Fitting a minibinder to a phage head morphogenesis domain

This site on a phage head morphogenesis domain-containing protein from Bacteroidales poses a mixed chemical problem. Its helices put greasy side chains close to charged ones, while a neighboring loop exposes backbone groups. A binder has to cover the nonpolar surface without stranding polar atoms away from water.

The target sequence: MNKRHYEHTLPNIRGSLSNTYKVLRDIFYRTFDVKTEIDEDLFLATVRTFGRAAEEGFGQSDNDRLEEVFLEQIRDNLDVFSAFRTHRMQNDIASQLLDEKGKLKPFSRFQEDVQAIIGTYNTAWLETEYDTAVLRARQAADWKLFDRDADILPNLRWLPTTSAEPDPVHAQFWGIDLTLPKGHGFWKSHRPGDRWNCKCSLEQTDDKPTPGYDVPLSDYRPSPGLDNNPEEDGKLFSDTHPYIAHAYPSAEKTVRDFMERRKK

The starting 80-residue minibinder: SEKEERDLAKIEEIDEILDEIYDTVKNYSKEEVEEFIKSEEGQRHFKKLKELISSLENPAARKIIAYIVILQLGMILFGR

In silico complex, binder last:
């Protein structure tokens, strides 16, 4: 869709096998407490990956000046998200330590049982989370840019996805070239990037807004974690994300303590 | 254990090879990736990965690392 950005290098978005295997071993031998500790190497790899996603997304926007306060908010959000993600991964792995009778599994069985969990966190979910972070960063930068020309281009049009697997929920919007004033209430809960793997975009226009009776009625809600507008609160991933909202009981304290130790 | 430390070192080598493959193909077109896969260079990397995975002393480590390597190679080579 926005073709001027796609001559750049694809990012390395794979999770570290060696760091993951080390943590797996340390969990099994109880030399690492998954409830009260976060593995710093996994965390740093994760936050660097999402930092690159944010930079990529900002680079896809024509907005060449983003405020440092906003950028700091985004970095802080990615740190917190990455810490909760890492804590969740560690505890999902540890949930496989005991068999149905409550006895410790042999190490080889434990490794087999966590295979899908590790694959999910290091590959499938990481790619999805990366791509979604890219789009959400781009959308936030564009939204801020749109304020500059709102006087002469007051409306936003929902452009088609570039995804090979279009989201039918969003298709109802770009399928009719949905065009609404930037201040319209629709945008508070419906935007490109409010669902995983969205590849849609918005453009400014002075074209006539879609009449109210033609605006699709929808009862969908944004995906948990994507239900906010990042330009407003500085969050690429909101607190409704399952890594946070459905975190293990000790996660909030552990993440808070971990973040405090990182400040020196 | 000593076996687990030796396996960890091999897994670190696997990570390095995956990063080298990524660095090689990151700017390639789909056609160039296909040529790399068939090339002597690409085949050397794949052979080394297979040798390292097969040399892991823990059988369960071989299974989990082989599975994830296949997924990650797919992302590196075909996830454009």
């Amino acid at each position: 869709m926005n073709k001027r950005h796609y001559e750049h290098t694809l990012p390395n978005i794979r999770g570290s096998l060696s760091n993951t295997y080390k943590v797996l071993r340390d969990i099994f031998y109880r030399t690492f407490d998954v409830k009260t500790e976060i593995d710093e190497d996994l965390f740093l790899a994760t936050v660097r990956t999402f930092g690159r996603a944010a930079e990529e997304g900002f680079g896809q926007s024509d907005n060449d000046r983003l405020e440092e306060v906003f950028l700091e908010q985004i970095r802080d959000n990615l740190d917190v998200f990455s810490a909760f993600r890492t804590h969740r991964m560690q505890n999902d792995i540890a949930s496989q330590l005991l068999d149905e009778k409550g006895k410790l599994k042999p190490f080889s069985r434990f490794q087999e049982d966590v295979q899908a969990i590790i694959g999910t966190y290091n590959t499938a979910w990481l790619e999805t989370e990366y791509d979604t972070a890219v789009l959400r960063a781009r959308q936030a930068a564009d939204w801020k840019l749109f304020d500059r020309d709102a006087d002469i281009l007051p409306n936003l049009r929902w452009l088609p996805t570039t995804s090979a697997e279009p989201d039918p929920v969003h298709a109802q919007f770009w399928g009719i070239d949905l065009t609404l004033p930037k201040g319209h209430g629709f945008w508070k809960s419906h935007r490109p990037g409010d669902r995983w793997n969205c590849k849609c975009s918005l453009e400014q226009t002075d074209d006539k807004p879609t009449p109210g009776y033609d605006v699709p009625l929808s009862d969908y809600r944004p995906s948990p974690g994507l239900d906010n507008n990042p330009e407003e609160d500085g969050k690429l991933f909101s607190d409704t994300h399952p890594y946070i909202a459905h975190a293990y009981p000790s996660a909030e304290k552990t993440v808070r303590d971990f973040m405090e130790r990182r400040k020196k | 254990s000593e076996k687990e430390e030796r396996d960890l070192a091999k897994i670190e080598e696997i990570d390095e090879i995956l990063d080298e493959i990524y660095d090689t193909v990151k700017n390639y077109s789909k056609e160039e990736v296909e040529e790399f896969i068939k090339s002597e260079e690409g085949q050397r990397h794949f052979k080394k990965l297979k040798e390292l995975i097969s040399s892991l002393e823990n059988p369960a480590a071989r299974k989990i690392i082989a599975y994830i390597v296949i997924l990650q190679l797919g992302m590196i080579l075909f996830g454009r």

The binder meets the target mainly through its first and fourth helices. Each variant is built on the best design so far, the incumbent, and compared with it. All structures and binding effects here come from computation, not measurement.

L8I/A60G makes predicted binding stronger. In the first helix, Ile8 keeps leucine's contacts with target Tyr21 and Lys22 and trades Ser18 for Arg25. In the fourth, Gly60 gives up most of alanine's packing against target Ser108 and Gln111. Binder Glu12 also gains a salt bridge to target Lys22. Either change could be responsible, and both carry forward.

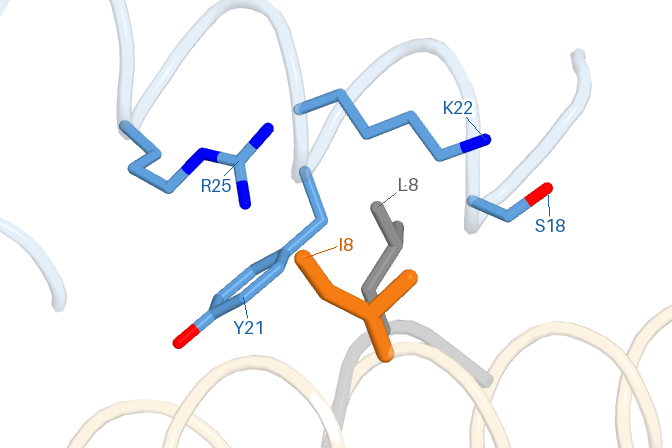
L8I beside target Ser18, Tyr21, Lys22 and Arg25, with the old side chain gray, the new one orange and target residues blue. Throughout, dashed lines are the polar contacts of just the one model drawn; the discussion ignores those that don't recur across predictions.

L71I/Q72N probably impairs binding, according to the model. Ile71 still rests on target Thr123, but Asn72 loses glutamine's hydrogen bonds to target Arg14 and the Gly15 backbone. An amide one carbon shorter may simply fail to reach the loop. The incumbent stays.

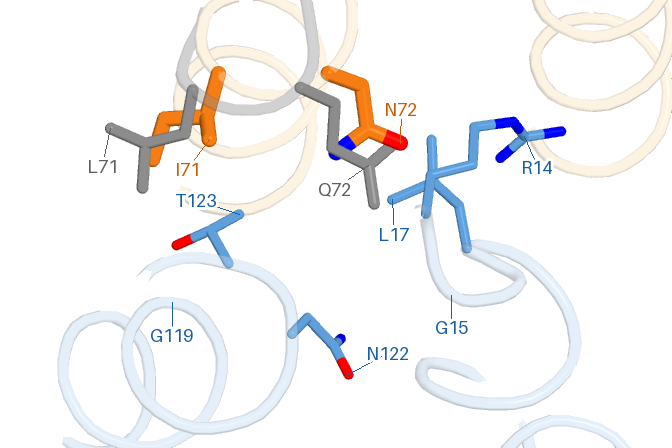
Q72N and L71I with target Arg14, Gly15 and Thr123.

A quick pass on I8E/N27L predicts that it hurts binding badly. Glu8 forms a salt bridge with target Arg25 but stops packing against Tyr21 and Lys22, and binder Glu5 loses its own bridge to that arginine. In a binder loop, Leu27 drops the hydrogen bond to target Thr9. The new charge pair seems merely to replace an old one, at a cost in packing.

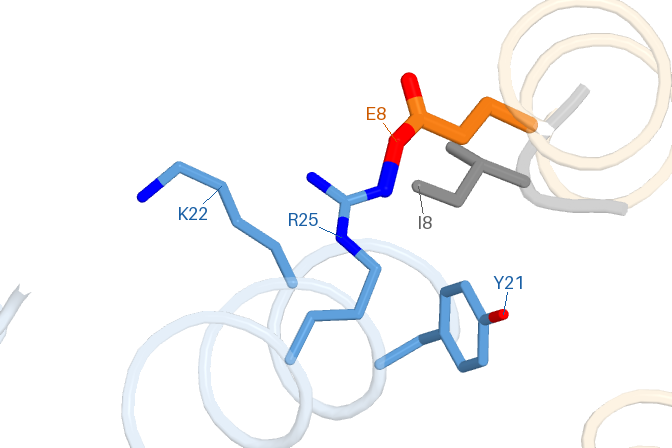
I8E with target Tyr21, Lys22 and Arg25.

What is modeled next is A61I, and it appears to impair binding severely. Ala61, in the binder's fourth helix, sits against target Tyr21. With isoleucine there, no reliable bound arrangement emerges, which suggests too little room for a larger, branched side chain.

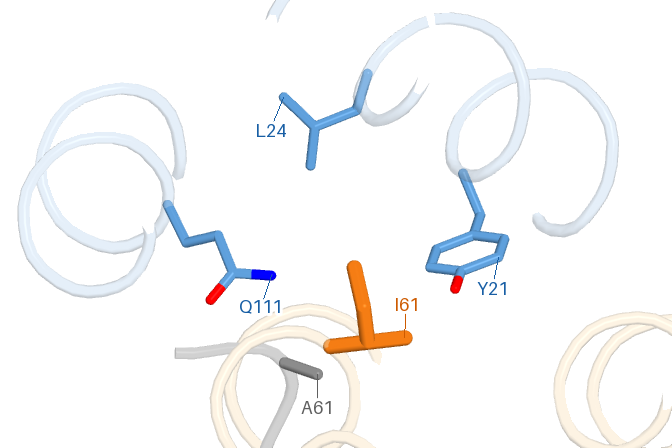
A61I with target Tyr21, Leu24 and Gln111.

With G60T/I65V in place, predicted binding falls steeply. In the incumbent, Gly60 grazes target Gln111 and Ile65 contacts target Leu17. The variant cannot be placed with confidence, so crowding by threonine and lost packing from the smaller valine are only possible explanations.

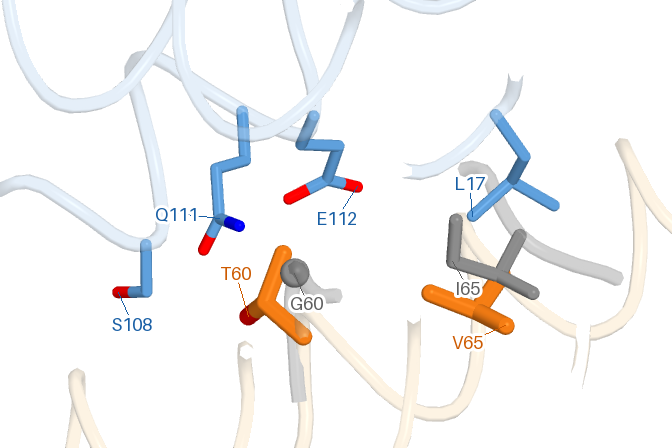
G60T and I65V with target Leu17, Ser108, Gln111 and Glu112.

I8Y/N58T makes computed binding much weaker. Tyr8 touches target Ser18 and Lys22, abandoning Tyr21 and Arg25, and the bridge from binder Glu12 to target Lys22 disappears. In a binder loop, residue 58 switches its hydrogen bond from target Gln111 to Tyr21. The ring may fit poorly, but its effect cannot be separated from threonine's.

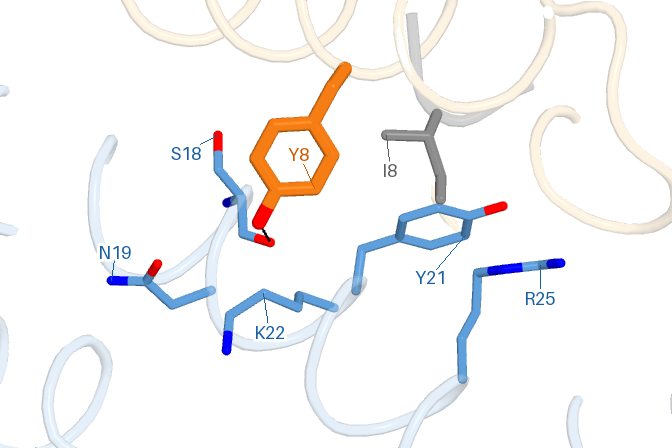
I8Y with target Ser18, Tyr21, Lys22 and Arg25.

L71Q/Q72T probably impairs binding, and by a wide predicted margin. Gln71 only brushes target Thr123, where leucine packed. Thr72 meets target Ile13 but lacks the hydrogen bonds to Arg14 and Gly15. The binder shifts, and its Asp15 loses the salt bridge to target Arg14. Once again, shortening residue 72 is a plausible cause.

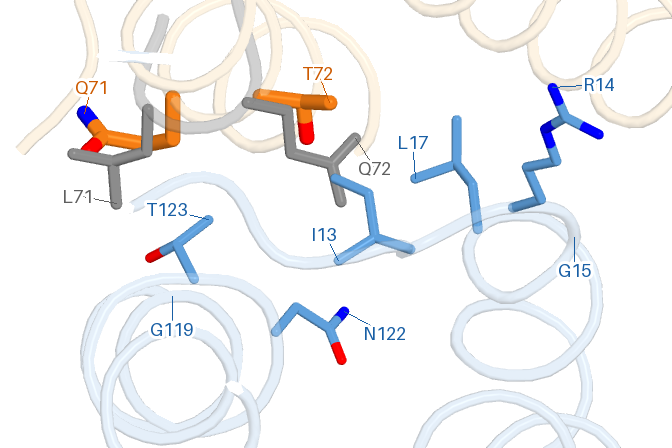
Q72T and L71Q with target Ile13, Arg14, Gly15 and Thr123.

A quick look at I11F: it seems to hurt modeled binding greatly. In the first helix, Phe11 touches the same target residues as isoleucine: Leu17, Ser18 and Tyr21. The contacts do not explain the drop, though a broad, rigid ring may be the wrong shape here.

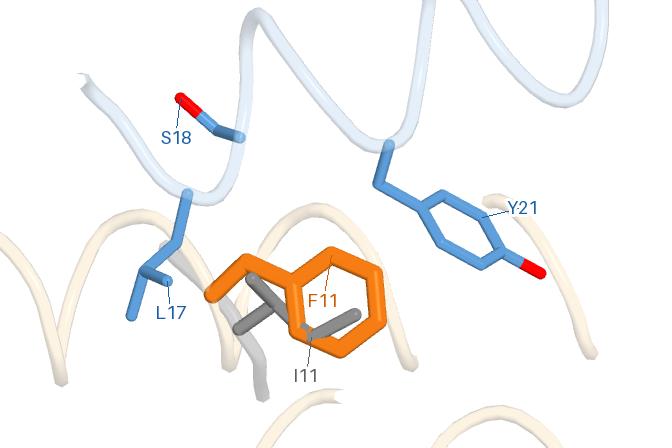
I11F with target Leu17, Ser18 and Tyr21.

The change modeled here is D15N, and it appears to damage binding heavily. The binder's Asp15 pairs with target Arg14 and hydrogen-bonds to Ser16, Ser18 and the backbone of Leu17 and Ser18. Asparagine is nearly the same size, yet gives no dependable complex. It removes the charge and swaps an acceptor oxygen for a donor group, so this network likely needs a carboxylate.

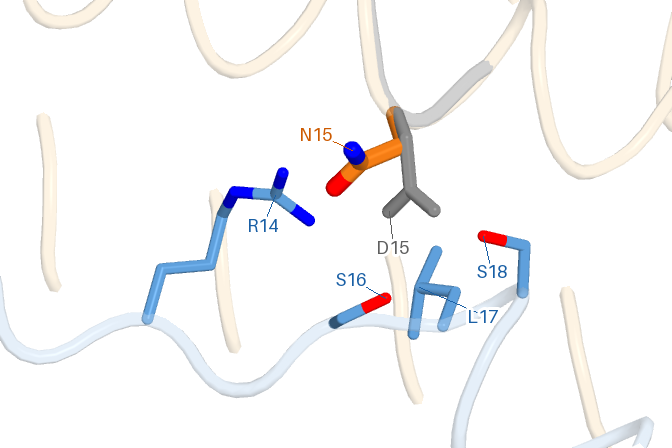
D15N, overlaid on the incumbent's pose, with target Arg14, Ser16, Leu17 and Ser18.

With D19Q/N58T in place, expected binding falls sharply. In the first helix, Gln19 hydrogen-bonds to target Asn12 and touches Arg14, but aspartate's salt bridge to that arginine is gone, as is the one from binder Asp15. Thr58 again trades target Gln111 for Tyr21. Lost charge pairing could be the cause, although both variants containing N58T fare badly.

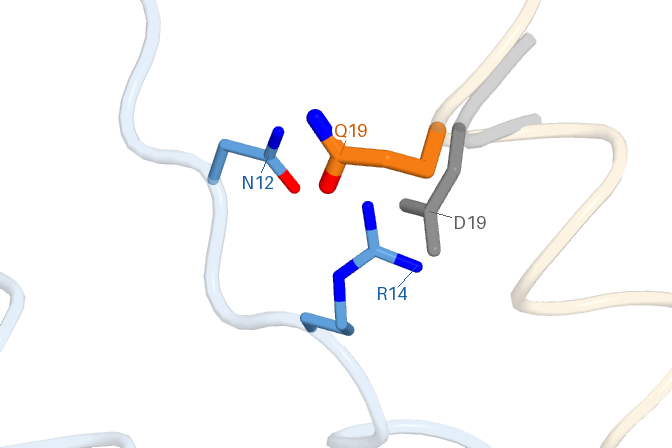
D19Q with target Asn12 and Arg14.

I64M/I68N makes binding stronger in the prediction. In the fourth helix, Met64 keeps target Gln115, leaves Ile118 and reaches Tyr21, Leu24 and Gln111. Asn68 retains isoleucine's contacts with target Leu17 and Ile118 while adding hydrogen bonds to the backbone of Gln115 and Gly119. Those bonds may repay the cost of taking an amide out of water, but neither change is tested alone. The pair joins the incumbent, even though binder Asp15 loses its bridge to target Arg14.

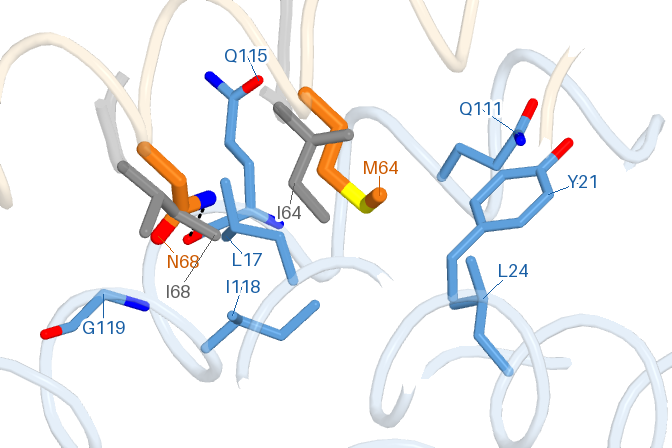
I64M and I68N with target Leu17, Tyr21, Leu24, Gln111, Gln115, Ile118 and Gly119.

A quick pass on I11L/K63M points to a large loss of predicted binding. The incumbent's Ile11 lies against target Leu17, Ser18 and Tyr21, and its Lys63 pairs with target Glu112. The variant has no trustworthy placement. Leucine moves a branch point and methionine removes a charge, and either could matter.

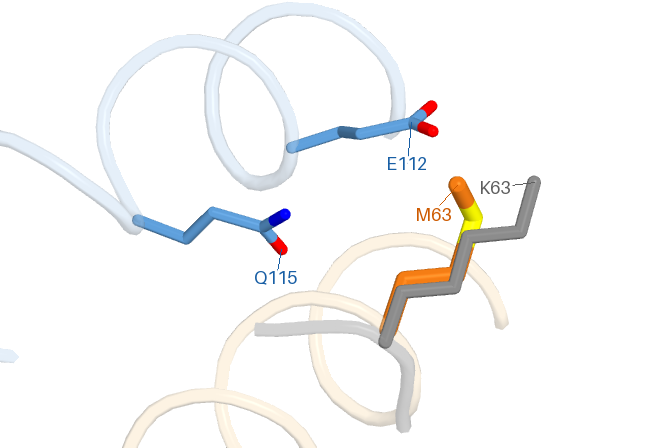
K63M, overlaid on the incumbent's pose, with target Glu112 and Gln115.

What is modeled in this case is E4D/K63R, and it appears to leave binding about the same. Near the binder's start, Asp4 still touches target Arg25 but loses the hydrogen bond to Tyr29, which suggests that bond is dispensable. Arg63 preserves the salt bridge to target Glu112. Neither change is kept.

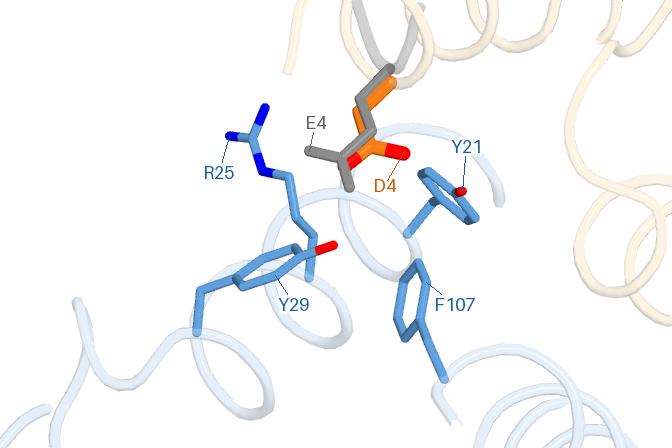
E4D with target Tyr21, Arg25, Tyr29 and Phe107.

With L71S/G79A in place, computed binding stays roughly level. Ser71 gives up leucine's contact with target Gly119 and just grazes Thr123. In the binder's tail, Ala79 skims target Leu10 and Glu127, much as glycine does. The incumbent stands, and the apparent tolerance at 71 hints that residue 72 drove the losses when the two changed together.

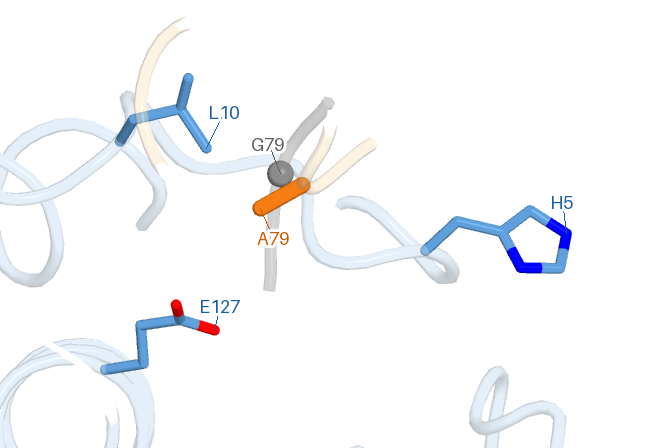
G79A with target His5, Leu10 and Glu127.

N58D makes predicted binding stronger. The incumbent's Asn58 now makes only glancing contact with target Tyr21, Phe107 and Gln111, whereas Asp58 hydrogen-bonds to both Tyr21 and Gln111. A carboxylate can accept from two donors at once, which may explain its advantage, since threonine bonded only to the tyrosine. Binder Asp15 also regains its bridge to target Arg14. This change carries forward.

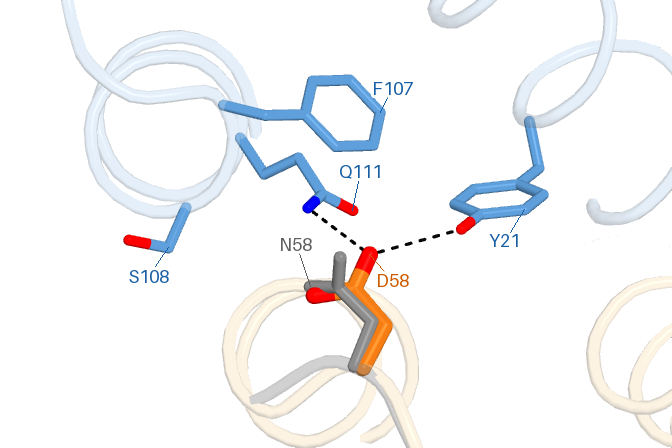
N58D with target Tyr21, Phe107, Ser108 and Gln111.

I8Q/N27H probably makes no real difference to modeled binding. Gln8 keeps the packing against target Tyr21 and Lys22 and bonds to the Ser18 backbone. His27 hydrogen-bonds to target Thr9, where the incumbent's asparagine has no lasting contact. Losses elsewhere may cancel these gains, including the contacts from binder Asp58 and Ala61 to target Tyr21. The pair is not adopted.

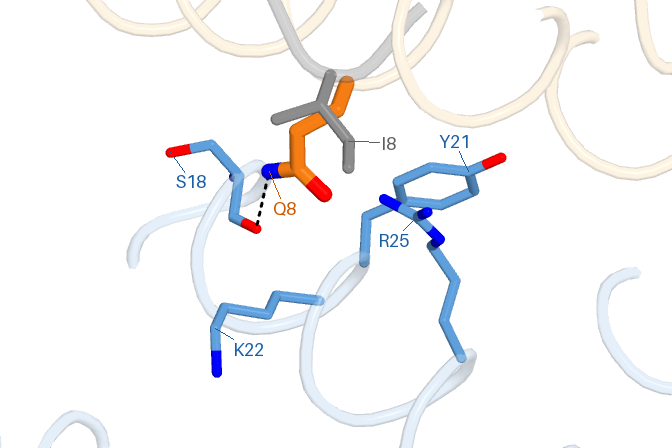
I8Q with target Ser18, Tyr21, Lys22 and Arg25.

The best design overall carries L8I/N58D/A60G/I64M/I68N. It has a confidently modeled interface and is predicted to bind far better than the start.

Its sequence: SEKEERDIAKIEEIDEILDEIYDTVKNYSKEEVEEFIKSEEGQRHFKKLKELISSLEDPGARKMIAYNVILQLGMILFGR

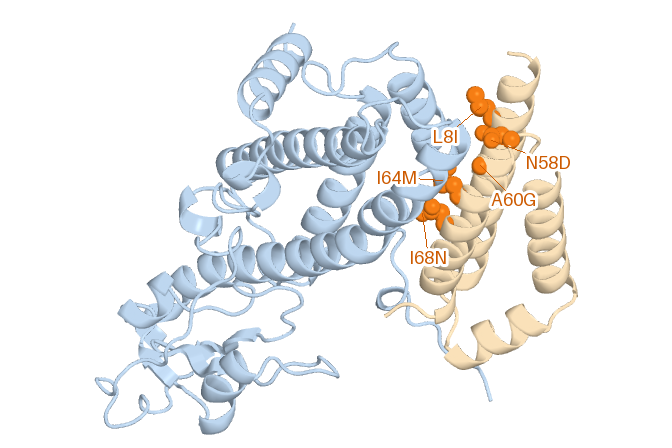
The final complex, with the target pale blue, the binder pale orange and side chains that differ from the start as orange spheres.

At the target's loop, the predictions favor precise polar partners. Binder position 15 wants aspartate, facing target Arg14 and the nearby serines. Paired changes also support aspartate at 19 and a full-length glutamine at 72. Binder Tyr22 covers more of this loop, though it is never varied.

Around target Leu17 and Tyr21, the predictions favor isoleucine at binder position 11, a small alanine at 61, and a side chain at 8 that preserves packing, as isoleucine and glutamine do. Aspartate suits 58, and flexible methionine at 64 works together with a backbone-bonding asparagine at 68. Binder positions 4, 71 and 79 look more forgiving, and 63 appears to accept either lysine or arginine. The changes to avoid, on this computed evidence, are added bulk at 11 or 61, a shorter side chain at 72, and neutral replacements for the acids facing target Arg14.